Interviewer: The target is ferrous iron transport protein A from Actinomycetes: MRPGDFARGAVMRLRRVTGDRRHRRRLAELGFVPGASLSVLGRGMHGGLVLALGDGRVAVDALTAATLVVEPADE

The starting antibody Fv is: VH: QVQLVQSGAEVKKPGSSVKVSCKASGGTFTNKNRHWVRQAPGQGLEWIGRIKFSDGSTNYNQKFKGRATITADKSTSTAYMELSSLRSEDTAVYYCARHSVHSSGNFGYWGQGTLVTVSS VL: QIQLTQSPSSLSASVGDRVTITCSASSSIGDLYWYQQKPGKAPKAWIYYTENYESGVPSRFSGSGSGTDYTLTISSLQPEDFATYYCQQYEDGIWTFGGGTKVEIK

In silico complex, binder last:
Amino acid sequence: MRPGDFARGAVMRLRRVTGDRRHRRRLAELGFVPGASLSVLGRGMHGGLVLALGDGRVAVDALTAATLVVEPADE
Amino acid sequence: QVQLVQSGAEVKKPGSSVKVSCKASGGTFTNKNRHWVRQAPGQGLEWIGRIKFSDGSTNYNQKFKGRATITADKSTSTAYMELSSLRSEDTAVYYCARHSVHSSGNFGYWGQGTLVTVSS
Amino acid sequence: QIQLTQSPSSLSASVGDRVTITCSASSSIGDLYWYQQKPGKAPKAWIYYTENYESGVPSRFSGSGSGTDYTLTISSLQPEDFATYYCQQYEDGIWTFGGGTKVEIK
């Protein structure tokens, strides 16, 4: 699943980031690490998302969002 | 820090039922989903089922469907597992568990275990 | 339901040895989890999402794999590592465990 598959406010967990090593490292520096909790706060035009990630907010474009492999957070 | 405290050991006759309790206390989020896992002496781990405190819904290992009943009480943060039609093969330590902080797919918090002995 | 087969069921090894444990799934799974269990104690979560360490797990432990085939490796076995290790998977609301691998002192 990907973040775009979730309803706004639904909590999910990051399993992994796909793509090359440089991409994965850059996202990890922003807090996109395995086990991180995230949710969709808003949707932009062209498939971009605003994500809650820990205590912060991160805007990602559609290509970046497609590299975030996620699962539903268990209650 | 969350603790899962289980009811005491039980000795049962074949054909009877057992009900084990599991109370979560300490820390926050004491009503997270609760799982039951058993381990027969010298044997491996076996997942029995899970309950969601939010709506009472359950999922069971197909092996136990029809014999295991998991229930929960939100007000006490306590889950219960009842196993009916007991046989000697049901002799095991019964654990309750909760998922870890990193993943919903594994178990990071475990009760102390409850030994259930089914003697003929 | 997906079945997990661990190999070997037991092994004897010396301190300092490299140990490899395998876990094979009956069909493709997304990720695998590992537990360490010592006698008389509940299992401890050890590896999550195939290759990530739980808090306090020494770096000599590593997990890898994909699809149906997964491994847990201990690069240099230490006295505190003698335990039973279980793999576990979660797909579609069903949790299953492997049969376990007992690691003993030679």

Designer: All structures and effects here come from computation, not from experiment.

Interviewer: Numbering sequentially along the heavy chain (HC) and light chain (LC), what does HC N33Y do?

Designer: Asn33 is in CDR-H1, with unknown contacts because the starting antibody cannot be placed reliably on the target. Computed binding goes down. The mutant's placement is also uncertain, leaving no structural explanation.

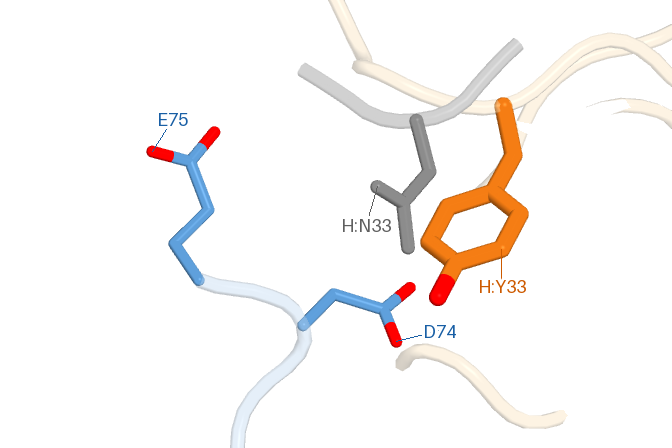
HC N33Y near target Asp74 and Glu75, with the old side chain gray, the new one orange and target residues blue. Each close-up shows one of several predicted models, with close polar atoms joined by dashes; the discussion ignores those that don't recur across predictions.

Interviewer: What about HC H99D with G105N?

Designer: Neither CDR-H3 residue has dependable contacts beforehand. The pair is computed to be unfavorable, and no clear binding mode emerges to say why.

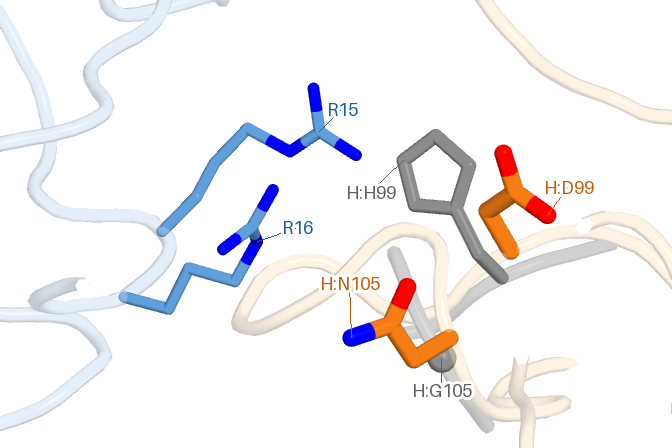
HC H99D and G105N near target Arg15 and Arg16, with the old binder laid onto the new pose.

Interviewer: And HC S104I, in the same loop?

Designer: Ser104's partners are likewise unresolved. This mutant is inferior by the score, with its geometry still in doubt, so the parent sequence stays unchanged.

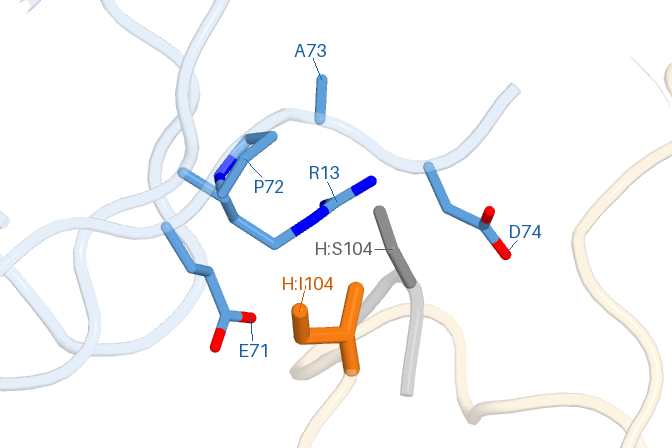
HC S104I with target Arg13 and Glu71 through Asp74.

Interviewer: How does HC V101P fare?

Designer: Val101, also in CDR-H3, has no assignable contacts. The modelled interaction gets stronger, and this becomes the parent sequence. A defined complex appears, with the Pro101 backbone hydrogen-bonded to target Arg13. Proline may stiffen the loop in a suitable shape.

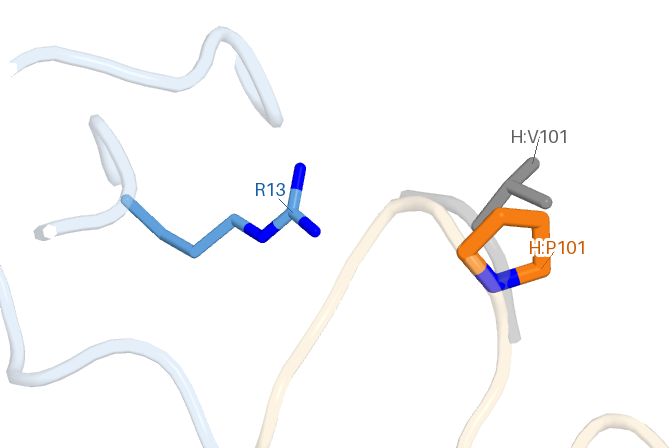
HC V101P beside target Arg13.

Interviewer: On that background, what about HC N33Y with LC E91Q?

Designer: HC Asn33 lies against target Asp74 and Glu75, hydrogen-bonding to the former and pairing backbones with the latter. LC Glu91, in CDR-L3, grazes target Arg15. Computed binding drops sharply, and the defined pose is lost. Tyrosine may be too bulky here, though either replacement could contribute.

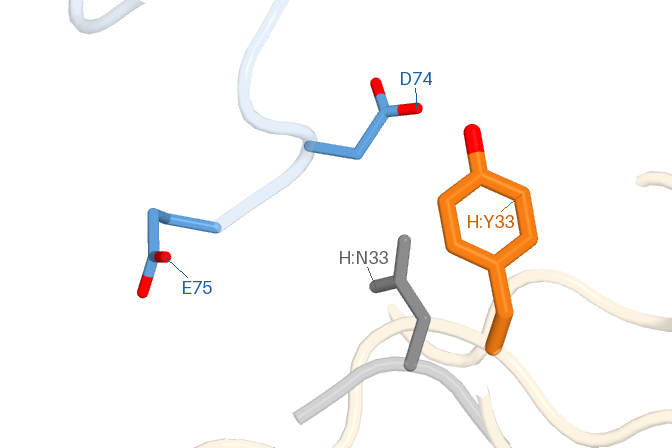
HC N33Y beside target Asp74 and Glu75.

Interviewer: What happens with HC S54K and LC D92S?

Designer: Neither Ser54 in CDR-H2 nor Asp92 in CDR-L3 touches the target consistently. The pair is expected to reduce affinity. The new residues make no lasting contact either, so the cause is unclear.

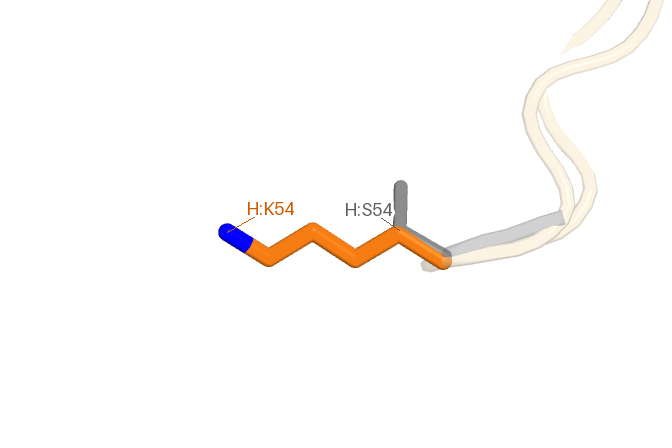
HC S54K, with no target residue close enough to draw.

Interviewer: And HC K32R with LC E51G?

Designer: Lys32, in CDR-H1, rests against target Glu75, while Glu51 in CDR-L2 has no regular target partner. The modelled interaction gets much weaker, and the antibody's position becomes uncertain. Arginine might fit poorly, or glycine might loosen its loop.

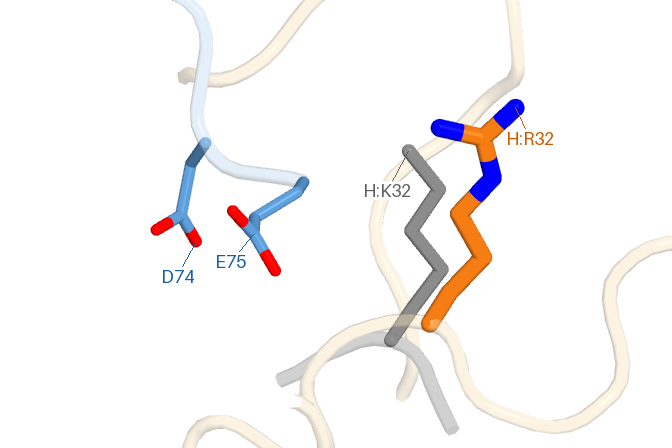
HC K32R near target Asp74 and Glu75.

Interviewer: What about HC S104H with LC Y48F?

Designer: HC Ser104 hydrogen-bonds through its backbone to target Glu71, and also to the backbones of target Pro72 and Asp74. LC Tyr48, in the framework, leans on target Pro34. The mutant is far inferior by the score and has no reliable pose. Histidine may crowd the serine's niche, but the lost tyrosine hydroxyl could also matter.

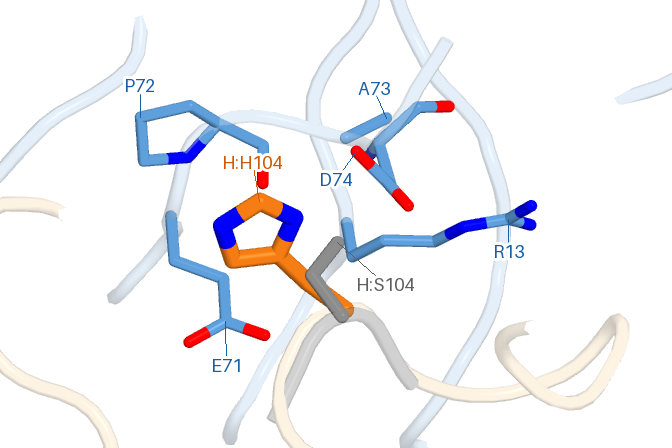
HC S104H with target Arg13 and Glu71 through Asp74.

Interviewer: How about HC H99N with LC G30E?

Designer: HC His99 sits against target Asp74, and the backbone of Gly30, in CDR-L1, hydrogen-bonds to target Arg16. Computed binding goes up, and both replacements are kept. Glu30 retains that bond, forms salt bridges with target Arg2 and Arg16, and reaches target Met1, Arg15 and Val69. Asn99 only brushes target Asp74 and Glu75. Charge pairing plausibly helps, although neither replacement is tested alone.

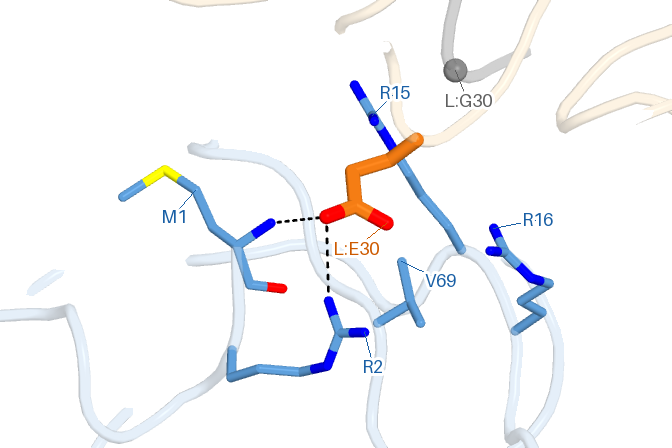
LC G30E among target Met1, Arg2, Arg15, Arg16 and Val69.

Interviewer: What does LC Y90H do?

Designer: Tyr90, in CDR-L3, touches target Glu71 and makes backbone-mediated hydrogen bonds with target Arg15 and Pro72. The replacement is computed to be favorable and joins the parent sequence. His90 hydrogen-bonds to Glu71, suggesting that a smaller polar ring suits this carboxylate.

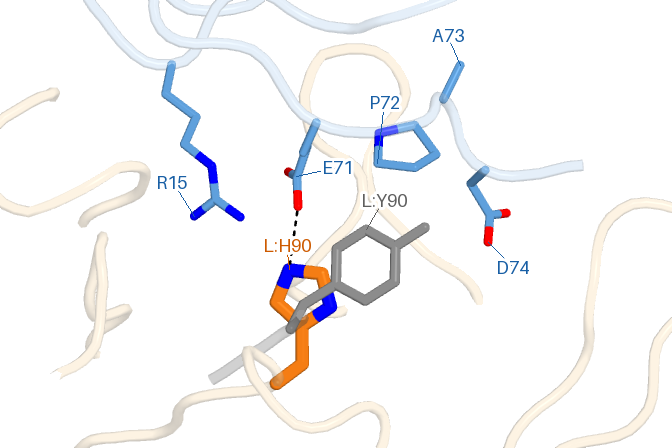
LC Y90H with target Arg15 and Glu71 through Asp74.

Interviewer: And LC Y49R?

Designer: Tyr49, in CDR-L2, lies against target Arg15 and Glu71 and hydrogen-bonds to the glutamate. Arginine is expected to reduce affinity greatly. No dependable pose remains, perhaps because the ring is gone and a positive charge now approaches Arg15.

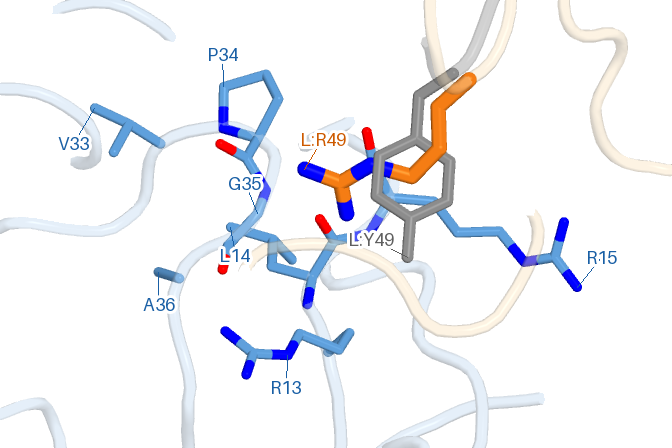
LC Y49R laid onto the earlier pose, with target Arg13 through Arg15 and Val33 through Ala36.

Interviewer: What about LC L32I with Y53L?

Designer: Leu32 in CDR-L1 and Tyr53 in CDR-L2 make no persistent target contact. The mutant is superior by the score and becomes the parent sequence. Neither new residue engages the target steadily, so contacts do not explain the gain.

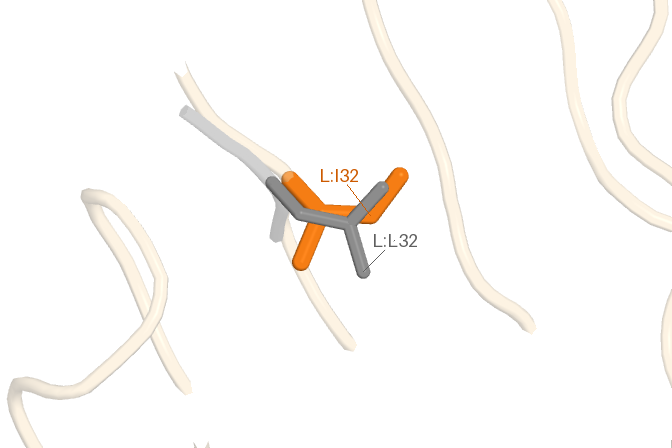
LC L32I, with no target residue near enough to show.

Interviewer: How do HC K52R and S104W fare together?

Designer: Lys52, in CDR-H2, forms a salt bridge with target Glu75. Ser104 touches target Glu71 and bonds to the target backbone at Pro72 and Asp74. Computed binding goes down steeply. Arg52 pairs with Asp74 instead, while Trp104 contacts Glu71 and Asp74 but loses the bonds to the target backbone. Excess bulk would fit every replacement tried at 104, though the shifted salt bridge may contribute.

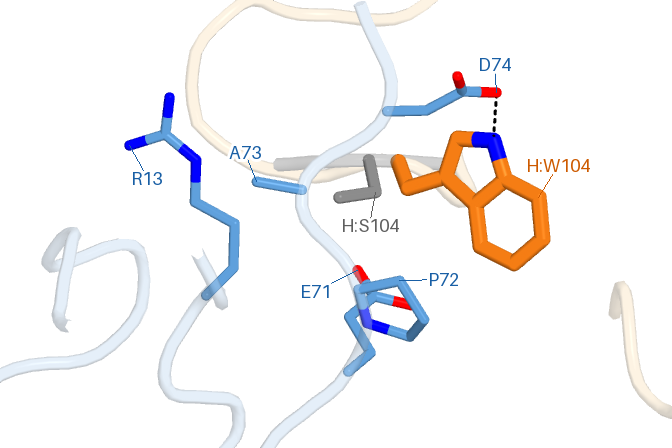
HC S104W with target Arg13 and Glu71 through Asp74.

Interviewer: And HC N33H with S54I?

Designer: Asn33 holds target Asp74 and Glu75, and Ser54 now hydrogen-bonds to Glu75. The pair is computed to be strongly unfavorable. His33 merely rests on Asp74, Ile54 disengages, and HC Lys52 loses its salt bridge. This acidic tail probably needs compact polar partners at these positions.

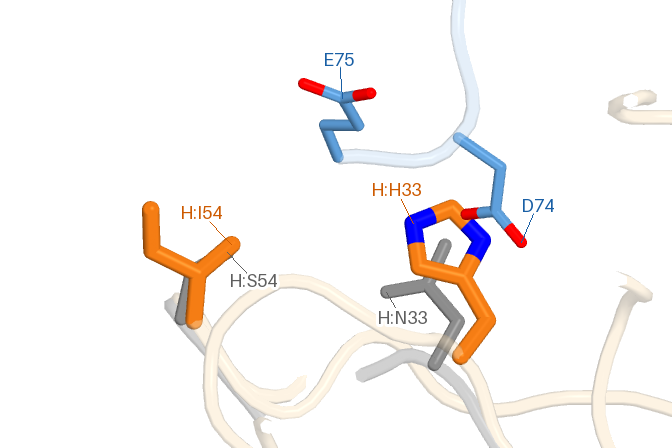
HC N33H and S54I near target Asp74 and Glu75.

Interviewer: What happens with LC Y33N and Y49T?

Designer: Tyr33, in CDR-L1, skims target Glu71, while Tyr49 contacts both it and target Arg15. The modelled interaction becomes far weaker, with no trustworthy pose. As with Y49R, losing the ring at 49 is a plausible cause, but Tyr33 may matter too.

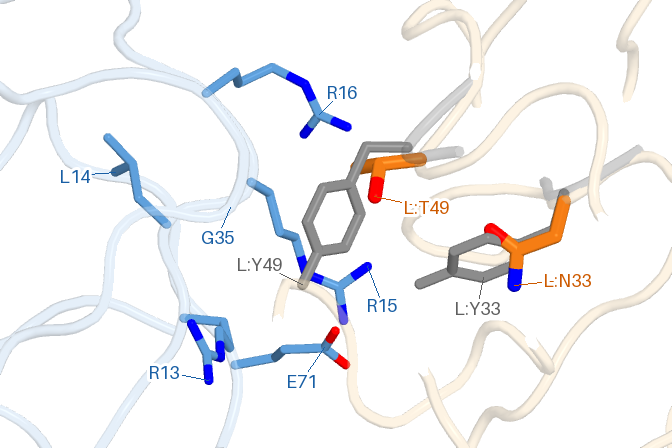
LC Y33N and Y49T laid onto the earlier pose, with target Arg13 through Arg16, Gly35 and Glu71.

Interviewer: What about LC H90Y?

Designer: His90 hydrogen-bonds to target Glu71. With tyrosine back, computed binding goes down. Tyr90 only grazes target Arg15, Glu71 and Asp74, which supports a role for histidine's hydrogen bond.

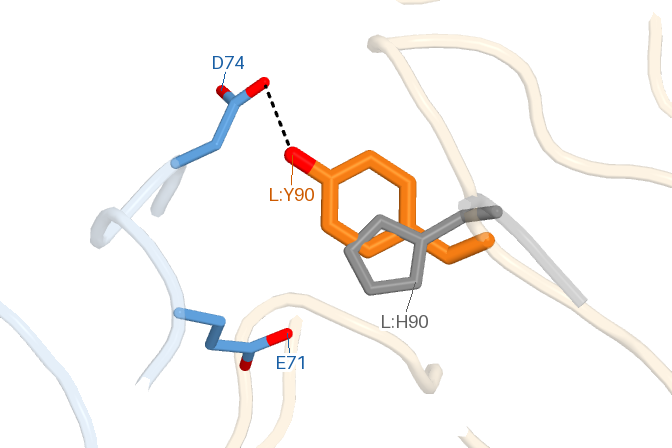
LC H90Y beside target Glu71 and Asp74.

Interviewer: Which sequence ranks highest overall?

Designer: The one carrying HC H99N and V101P with LC G30E, L32I, Y53L and Y90H. It has a confidently predicted interface and is far superior to the start by the score: VH: QVQLVQSGAEVKKPGSSVKVSCKASGGTFTNKNRHWVRQAPGQGLEWIGRIKFSDGSTNYNQKFKGRATITADKSTSTAYMELSSLRSEDTAVYYCARNSPHSSGNFGYWGQGTLVTVSS VL: QIQLTQSPSSLSASVGDRVTITCSASSSIEDIYWYQQKPGKAPKAWIYYTENLESGVPSRFSGSGSGTDYTLTISSLQPEDFATYYCQQHEDGIWTFGGGTKVEIK

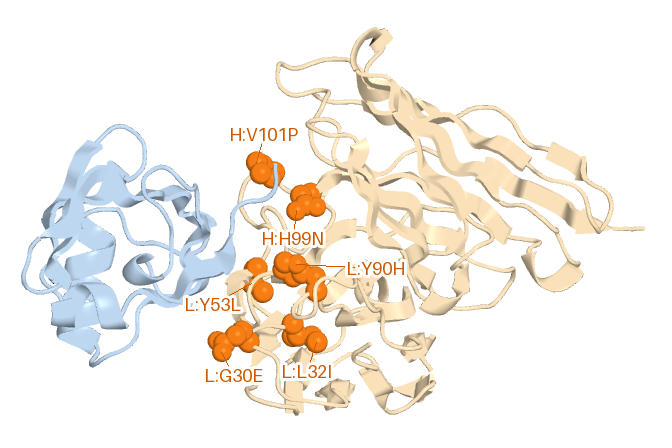
The whole final complex, target pale blue and binder pale orange, with side chains that differ from the start as orange spheres.

Interviewer: What does this target want from a binder?

Designer: The predictions favor acidic residues at LC 30, 31 and 91, facing the basic patch of target Arg15 and Arg16. Nearby, they favor LC Tyr49 and His90 hydrogen-bonding to target Glu71, with LC Tyr48 and Asn52 against target Pro34.

For the target's acidic tail, Asp74 and Glu75, they favor HC Lys32 and Lys52 alongside small polar residues: HC Asn33, Ser54, Asn99 and Ser104. Proline suits HC 101, beside target Arg13.

They argue against bulky residues at HC 33 and 104, removing the ring at LC 49, and tyrosine at LC 90, although some of that evidence comes from paired replacements.